Biochemist: The target is Blc, an outer membrane lipoprotein from Paraburkholderia, possibly just one domain of it.

Its sequence: MELDQYLGRWYELARYDNRFERGCEGVTAEYSRRDDGYIGVKNTCRVGSPDGAARESLGRAKVVPDSGGAKLKVSFWGPFFVGDYWVLDHADDYSWSIVGEPSGRFLWILTRVARPSDSLTETLYKRVAALGYDTSLLRRTAQPG

The starting minibinder: NYEELLEEIKGDFWEFARFAQENGGGDIDDDDDDDDLDEEEYEEQAKKFLEMYRKFLKWLKSQ

Co-folded model of the target and the binder:
């Protein structure tokens, strides 16, 4: 995985629902290079609708050595890079990404455009299933049009 | 014991991280230099981190 091509804005197409994203729509993640060498992380939730009030969460990430650039460690507090972020699959052109972590409780499908085609959505659900994940647990995230 | 607790936090990390930031922890937009903490400063930060995790677990039980 080429990290520089992974940076920028991602829209959440679907997720395994979780307590902290419950009620979130219009979800985005933005990744950037920081001056200190870490990856900057900005997650945004739109409460109740894709046009709802924004809630942001700021963090930092670093690449796990010898992971082919596909595993990151994430911190939202000080030096505690405890969060696992695993790019399980991605498009060759970096137009979509499937992200998970070791426990299997969290899964995200990310796309560069807010509302991808039905055909791409179907393809991504099939890829999630091929990775061994239960697609019936995926919740679609509403995005602005 | 600290390492065992970190393993437990990994499964809750994403929900805990959001909770911590909404409850006064986890300020990343500062220019502070967390990488240069001495052993005492690191242990003080770790104590605050774990105290927040205990608050998170208590909040979960109240849901």
């Amino acid at each position: 995985m080429e990290l520089d091509q992974y940076l920028g804005r991602w829209y959440e197409l679907a997720r395994y629902d979780n307590r902290f994203e419950r009620g979130c729509e219009g979800v985005t993640a933005e990744y950037s290079r920081r001056d200190d060498g870490y990856i900057g992380v900005k997650n945004t939730c739109r409460v109740g609708s894709p046009d709802g009030a924004a809630r942001e969460s700021l963090g930092r990430a670093k690449v796990v050595p010898d992971s082919g650039g596909a595993k990151l460690k994430v911190s939202f507090w000080g030096p505690f890079f405890v969060g696992d972020y695993w790019v399980l699959d991605h498009a060759d052109d970096y137009s979509w990404s499937i992200v998970g972590e070791p426990s299997g409780r969290f899964l995200w499908i990310l796309t560069r455009v807010a509302r991808p085609s039905d055909s791409l959505t179907e393809t991504l659900y099939k890829r999630v299933a091929a990775l061994g994940y239960d697609t019936s647990l995926l919740r679609r995230t509403a995005q602005p049009g | 014991n600290y390492e065992e607790l970190l393993e437990e936090i990994k499964g809750d990390f994403w929900e805990f991280a959001r909770f911590a930031q909404e409850n006064g922890g986890g300020d990343i937009d500062d220019d502070d230099d967390d990488d240069d903490l001495d052993e005492e400063e690191y242990e003080e930060q770790a104590k605050k981190f774990l105290e927040m995790y205990r608050k998170f677990l208590k909040w979960l039980k109240s849901q």

Where do they meet?

Structural biologist: The binder's two helices and acidic connecting loop lie against target strands and loops rich in aromatics, including F20, F76, W77 and F80, and arginines, including R19, R60 and R105. Every structure here, and every gain, loss or tie, is a computed estimate rather than a measurement.

Biochemist: With that design as the current lead, what does R18L do in the binder's first helix?

Structural biologist: It is predicted to be harmful. The arginine lies against target F20, near the like charge of target R55. Leucine would remove that repulsion, yet the variant has no reliable placement, so the contacts don't explain the loss.

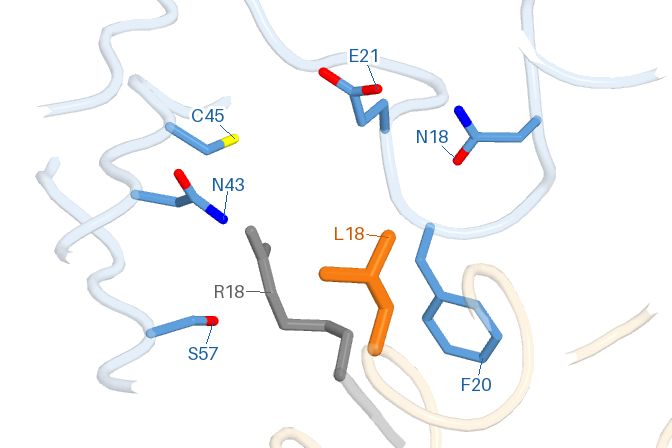
R18L near target N18, F20 and S57, with the old side chain gray, the new one orange and target residues blue. Only one of the repeated predictions is pictured each time, with dashes for its possible hydrogen bonds; only those that persist from model to model count as bonds in the text.

Biochemist: And F13L with E15D, in the same helix?

Structural biologist: Predicted binding is weaker, and the pose is uncertain. Binder F13 covers target V74, F76 and V82, while binder E15 hydrogen-bonds to the backbone of target R19 and pairs with R105. Both replacements are smaller and may fall short, but their effects can't be separated.

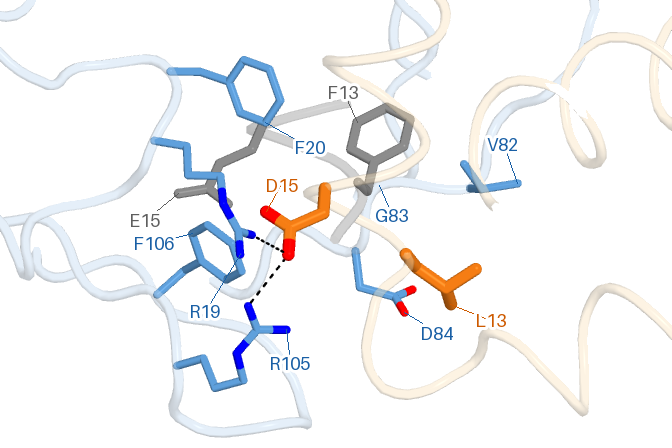
F13L and E15D near target R19, F20, V82 and R105.

Biochemist: How about D27S and D34V in the loop?

Structural biologist: That variant scores far above the start and becomes the current lead. Binder residue 27 only grazes target F76 either way. Valine 34 gives up a salt bridge to target R60 but nestles against Y38, R60, G78 and F81, and the backbone of binder D29 and D30 gains hydrogen bonds to that arginine. A less acidic loop with a nonpolar anchor may seat better, though neither swap is tested alone.

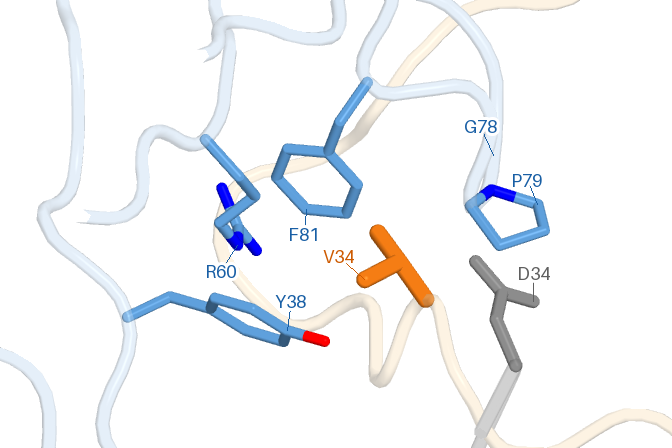
D34V among target Y38, R60, G78, P79 and F81.

Biochemist: What comes of E22F, D33K and F49M?

Structural biologist: Together they are predicted to boost binding greatly, and the current lead takes on all three. At binder position 22, a glutamate with no lasting contact becomes a ring against target F20, C24, C45 and V47. Binder K33 just brushes target G78, and binder M49 keeps the phenylalanine's partners, target W77 and F80. Covering the nonpolar patch is the likeliest contribution, but that is an inference.

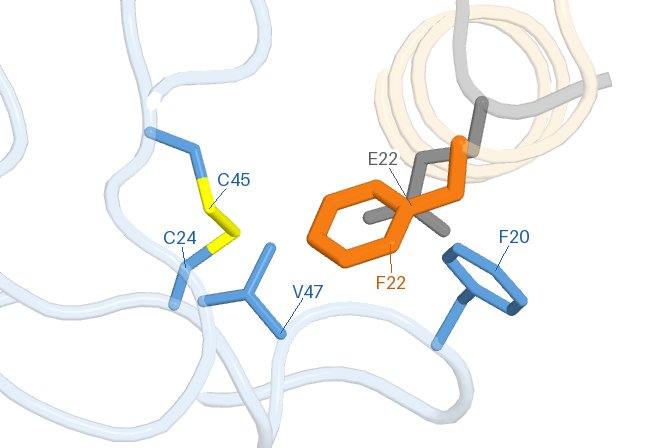
E22F beside target F20, C24, C45 and V47, with the old binder laid onto the new pose.

Biochemist: What about A20T in the first helix?

Structural biologist: It scores below the current lead. Threonine keeps alanine's contact with target W77 and adds a hydrogen bond, but binder D12 and E15 lose polar links to target R19. The branched side chain may nudge the helix out of place.

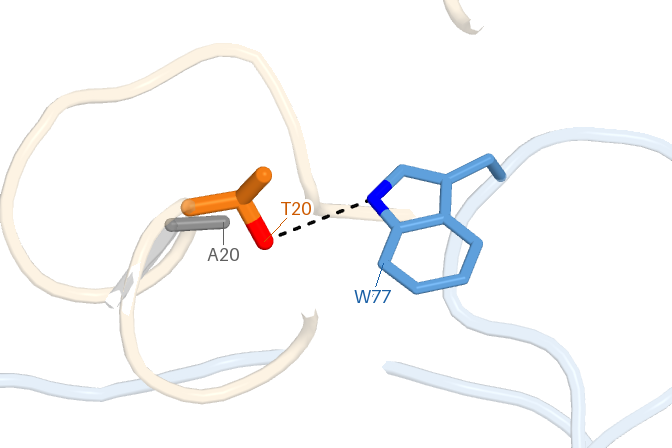
A20T beside target W77.

Biochemist: And F19K with N23L?

Structural biologist: The pair is predicted to be very damaging, with no dependable pose. Binder F19 rests on target F20, which binder N23 hardly reaches. Trading an aromatic contact for a charge could be costly, though the leucine may contribute.

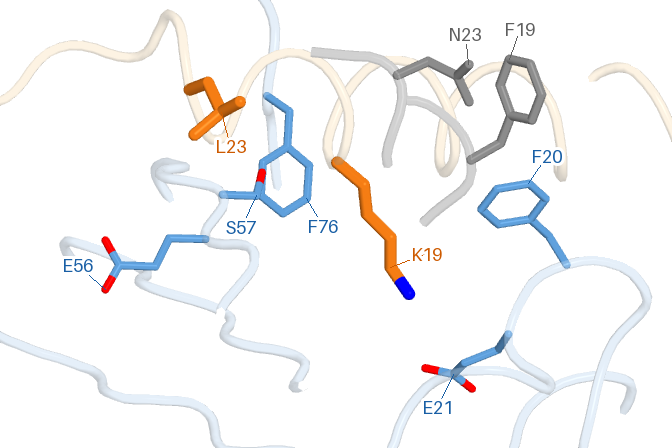
F19K and N23L near target F20, E21 and F76, with the variant laid onto the earlier design's pose.

Biochemist: How does D12H with I28F fare?

Structural biologist: It is predicted to diminish binding. In the loop, binder F28 keeps the isoleucine's contacts with target R60, S75, F76 and W77 and spreads onto G59 and G78. But binder H12 loses the aspartate's salt bridges to target R19 and R105, and binder E15 slips off R19. Those losses may outweigh the broader packing.

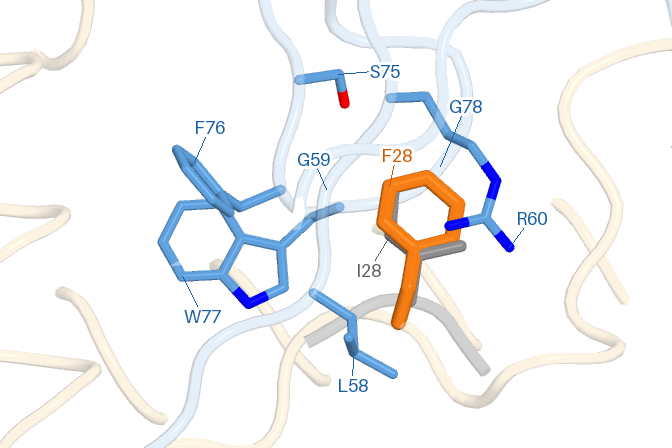
I28F among target L58, R60, F76 and W77.

Biochemist: And F19Y with I28P?

Structural biologist: Predicted binding is much weaker. Binder Y19 still meets target F20, whereas binder P28 is left skimming target L58, without the isoleucine's packing or its backbone bonds to L58 and R60. Proline has no amide hydrogen to donate and restricts the backbone, making it the likelier cause.

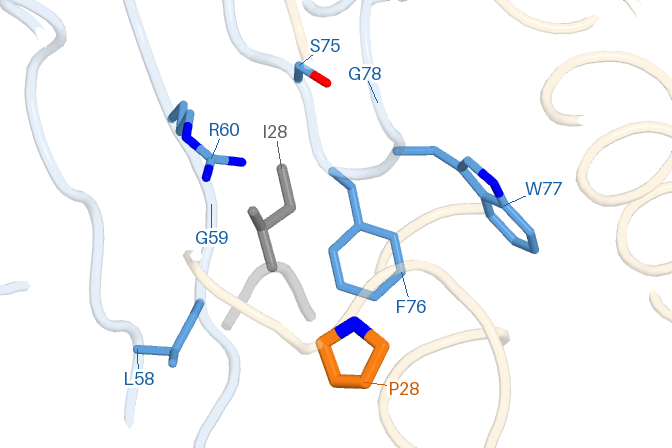
I28P near target L58, R60, F76 and W77.

Biochemist: What does F56Y do in the second helix?

Structural biologist: It is predicted to be advantageous, and this variant is now the current lead. Phenylalanine scarcely reaches target R19, while tyrosine hydrogen-bonds to it. The added hydroxyl plausibly explains the gain, even though binder E15 loses its salt bridge to target R105.

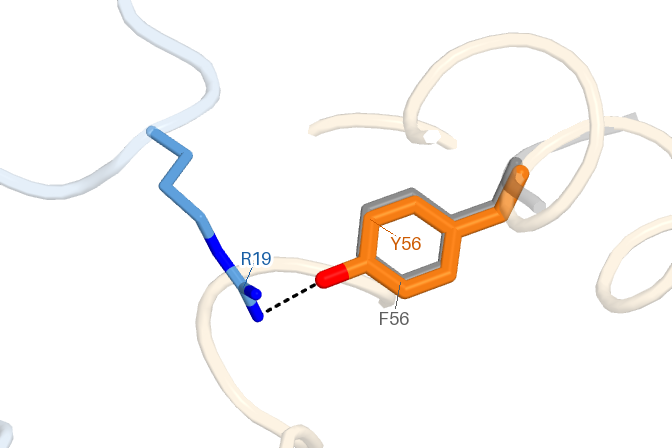
F56Y beside target R19.

Biochemist: And F16Y, in the first helix?

Structural biologist: That scores far below the current lead. Binder F16 sits against target W77, and with tyrosine the complex can't be placed reliably. The hydroxyl may lack room or a polar partner, but the contacts don't settle it.

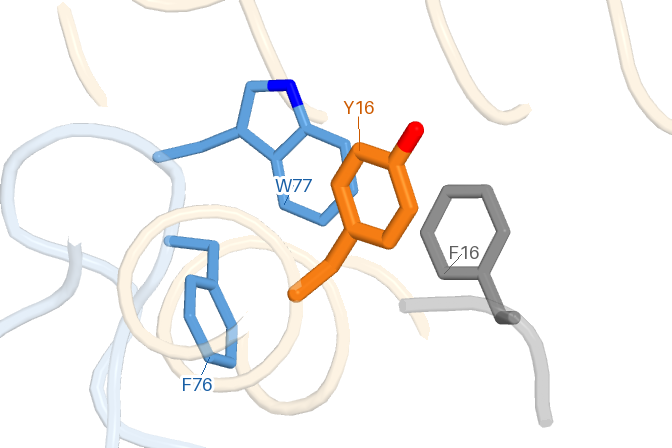
F16Y near target F76 and W77, with the variant laid onto the earlier design's pose.

Biochemist: What happens with D12E, F22A and S27R?

Structural biologist: The trio is predicted to be very harmful. Binder F22 spans target F20, R22, C24, C45, V47 and R55, and alanine retains only F20. Binder E12 pairs with target R105 but no longer R19, and binder R27 loses the serine's hydrogen bond to the backbone of target L58. The exposed patch fits the case for a ring at 22, though each swap sacrifices something.

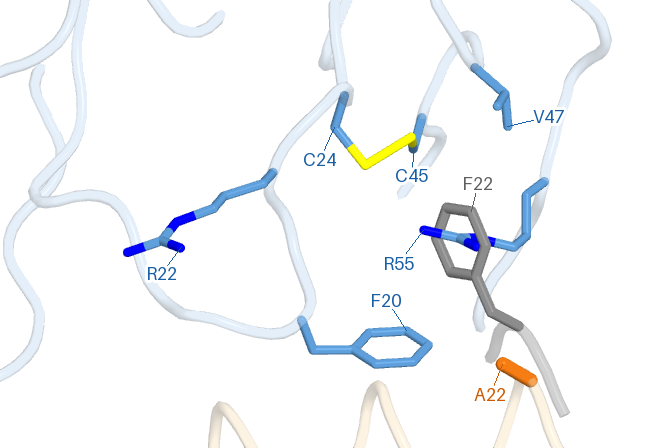
F22A near target F20, R22, C24, C45, V47 and R55.

Biochemist: How about F13H with E15W?

Structural biologist: Predicted binding is far weaker, with no trustworthy pose. Histidine brings polarity to a binder position facing target V74, F76 and V82. Tryptophan can't reproduce binder E15's salt bridge to target R19, and is ill suited to its hydrogen bonds with the backbone of R19 and F20. Either could be responsible.

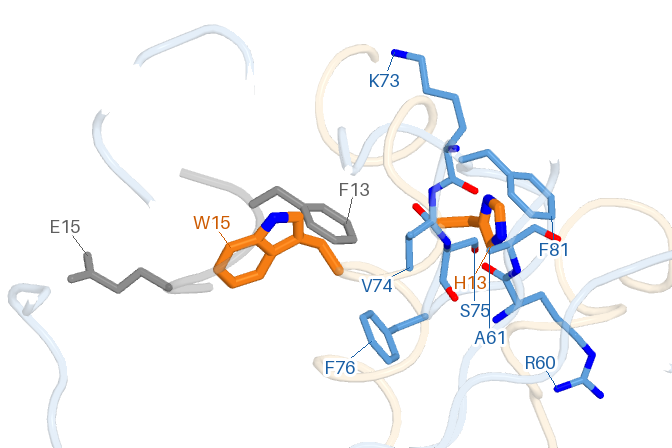
F13H and E15W near target K73, V74 and F76, with the variant laid onto the earlier design's pose.

Biochemist: And G26L with D30Q, in the loop?

Structural biologist: They are predicted to diminish binding sharply. Binder L26 reaches target W77 but loses the glycine's backbone bond to target S57. Binder Q30 keeps a backbone bond to target R34 but can't form the aspartate's salt bridge. The loop may need glycine's flexibility, the charge, or both.

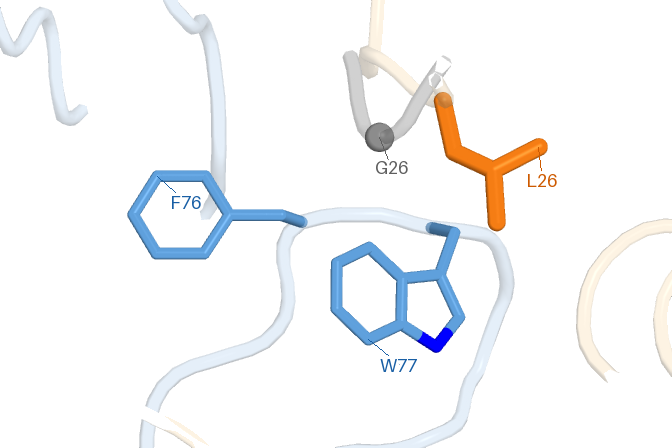
G26L near target F76 and W77.

Biochemist: What of Q21L, D30N and Y42F?

Structural biologist: This variant falls far below the current lead in the predictions. Binder L21 still lies along target R55, E56 and S57, without glutamine's hydrogen bond to the R55 backbone. Binder N30 drops the salt bridge to target R34, while binder F42 keeps tyrosine's contacts with target P79 and F80. Similar packing apparently can't make up for lost polar bonds.

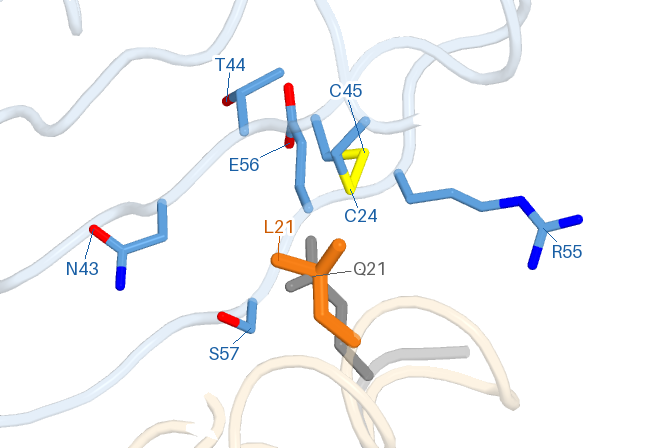
Q21L near target R55, E56 and S57.

Biochemist: And E15K with F19A?

Structural biologist: They are predicted to be severely damaging, and no clear pose emerges. Lysine puts a positive charge where binder E15 pairs with target R19, and alanine removes the ring resting on target F20. Both could weaken the hold on that target loop.

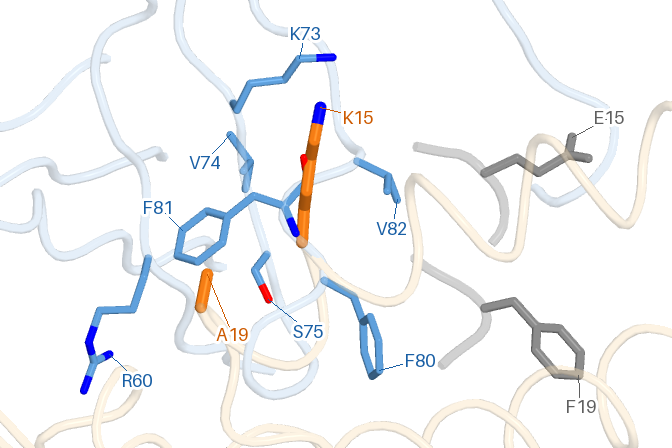
E15K and F19A near target K73, V74 and F80, with the variant laid onto the earlier design's pose.

Biochemist: How does E15Y with M49E turn out?

Structural biologist: Predicted binding is much weaker, and the placement is unresolved. Tyrosine removes the charge facing target R19, while glutamate puts one where binder M49 touches target W77 and F80. Both look mismatched, and neither is isolated.

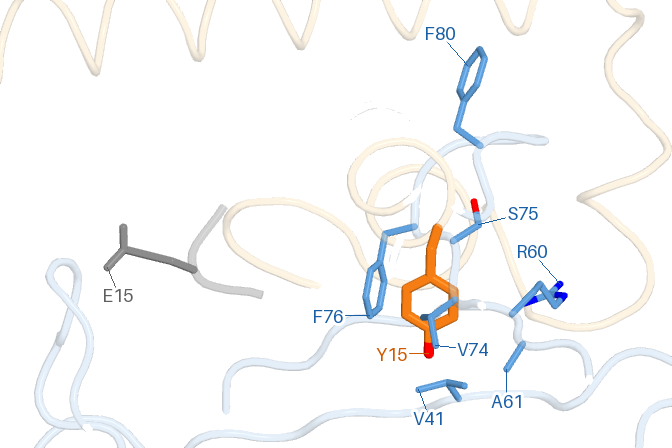
E15Y near target R60, V74 and F76, with the variant laid onto the earlier design's pose.

Biochemist: And K48M, Y56Q and L60W, in the second helix?

Structural biologist: The combination scores far below the current lead and has no convincing pose. Binder K48 is only marginally in touch with target W77, but binder Y56 and L60 both engage target R19. Glutamine may not reach that arginine and tryptophan may crowd it, though the contacts can't confirm either idea.

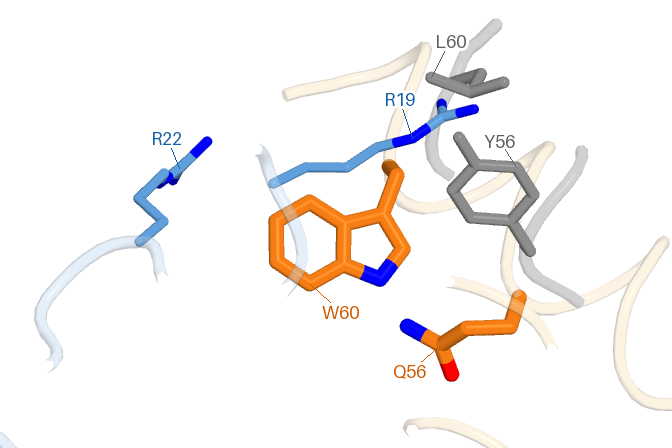
Y56Q and L60W near target R19 and R22.

Biochemist: Which design comes out best overall?

Structural biologist: The one carrying E22F, D27S, D33K, D34V, F49M and F56Y. Its predicted binding is far stronger than the start's, and its interface is confidently modelled.

Its sequence: NYEELLEEIKGDFWEFARFAQFNGGGSIDDDDKVDDLDEEEYEEQAKKMLEMYRKYLKWLKSQ

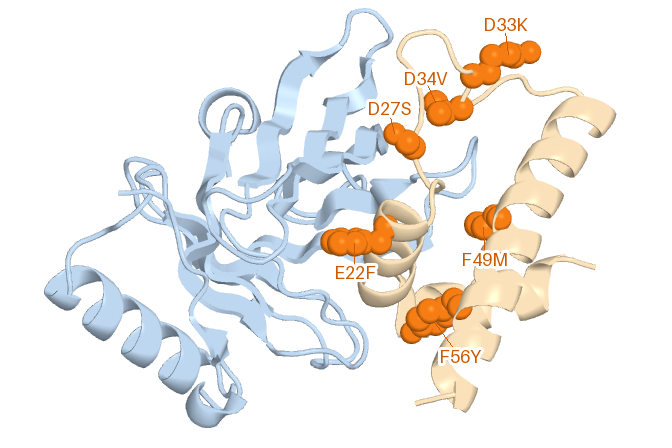
The final complex, with the target pale blue, the binder pale orange and side chains that differ from the start as orange spheres.

Biochemist: So what does this target want from a binder?

Structural biologist: The predictions favor nonpolar cover for its aromatic patches and well-placed polar partners for its arginines, though many preferences rest on combined swaps. In the binder's first helix, that means F13 and the unvaried W14 over target V74 and F76, F16 and a small A20 against target W77, and R18, F19 and F22 around target F20. Acidic binder D12 and E15 engage target R19, and binder Q21 bonds to the backbone of target R55.

In the binder's loop, they favor G26, S27 and I28 bonding along the target's backbone, an acidic D30 for target R34, and a nonpolar V34 beside target Y38 and F81. In the second helix, binder M49 covers target W77 and F80, and Y56 offers target R19 a hydroxyl.

They argue against tyrosine at binder position 16, leucine at 18 and threonine at 20. Less directly, they warn against proline at 28, shrinking the ring at 22, or removing the acids at 12, 15 and 30. An extra contact is not reliably a predicted gain when existing polar bonds are lost along with it.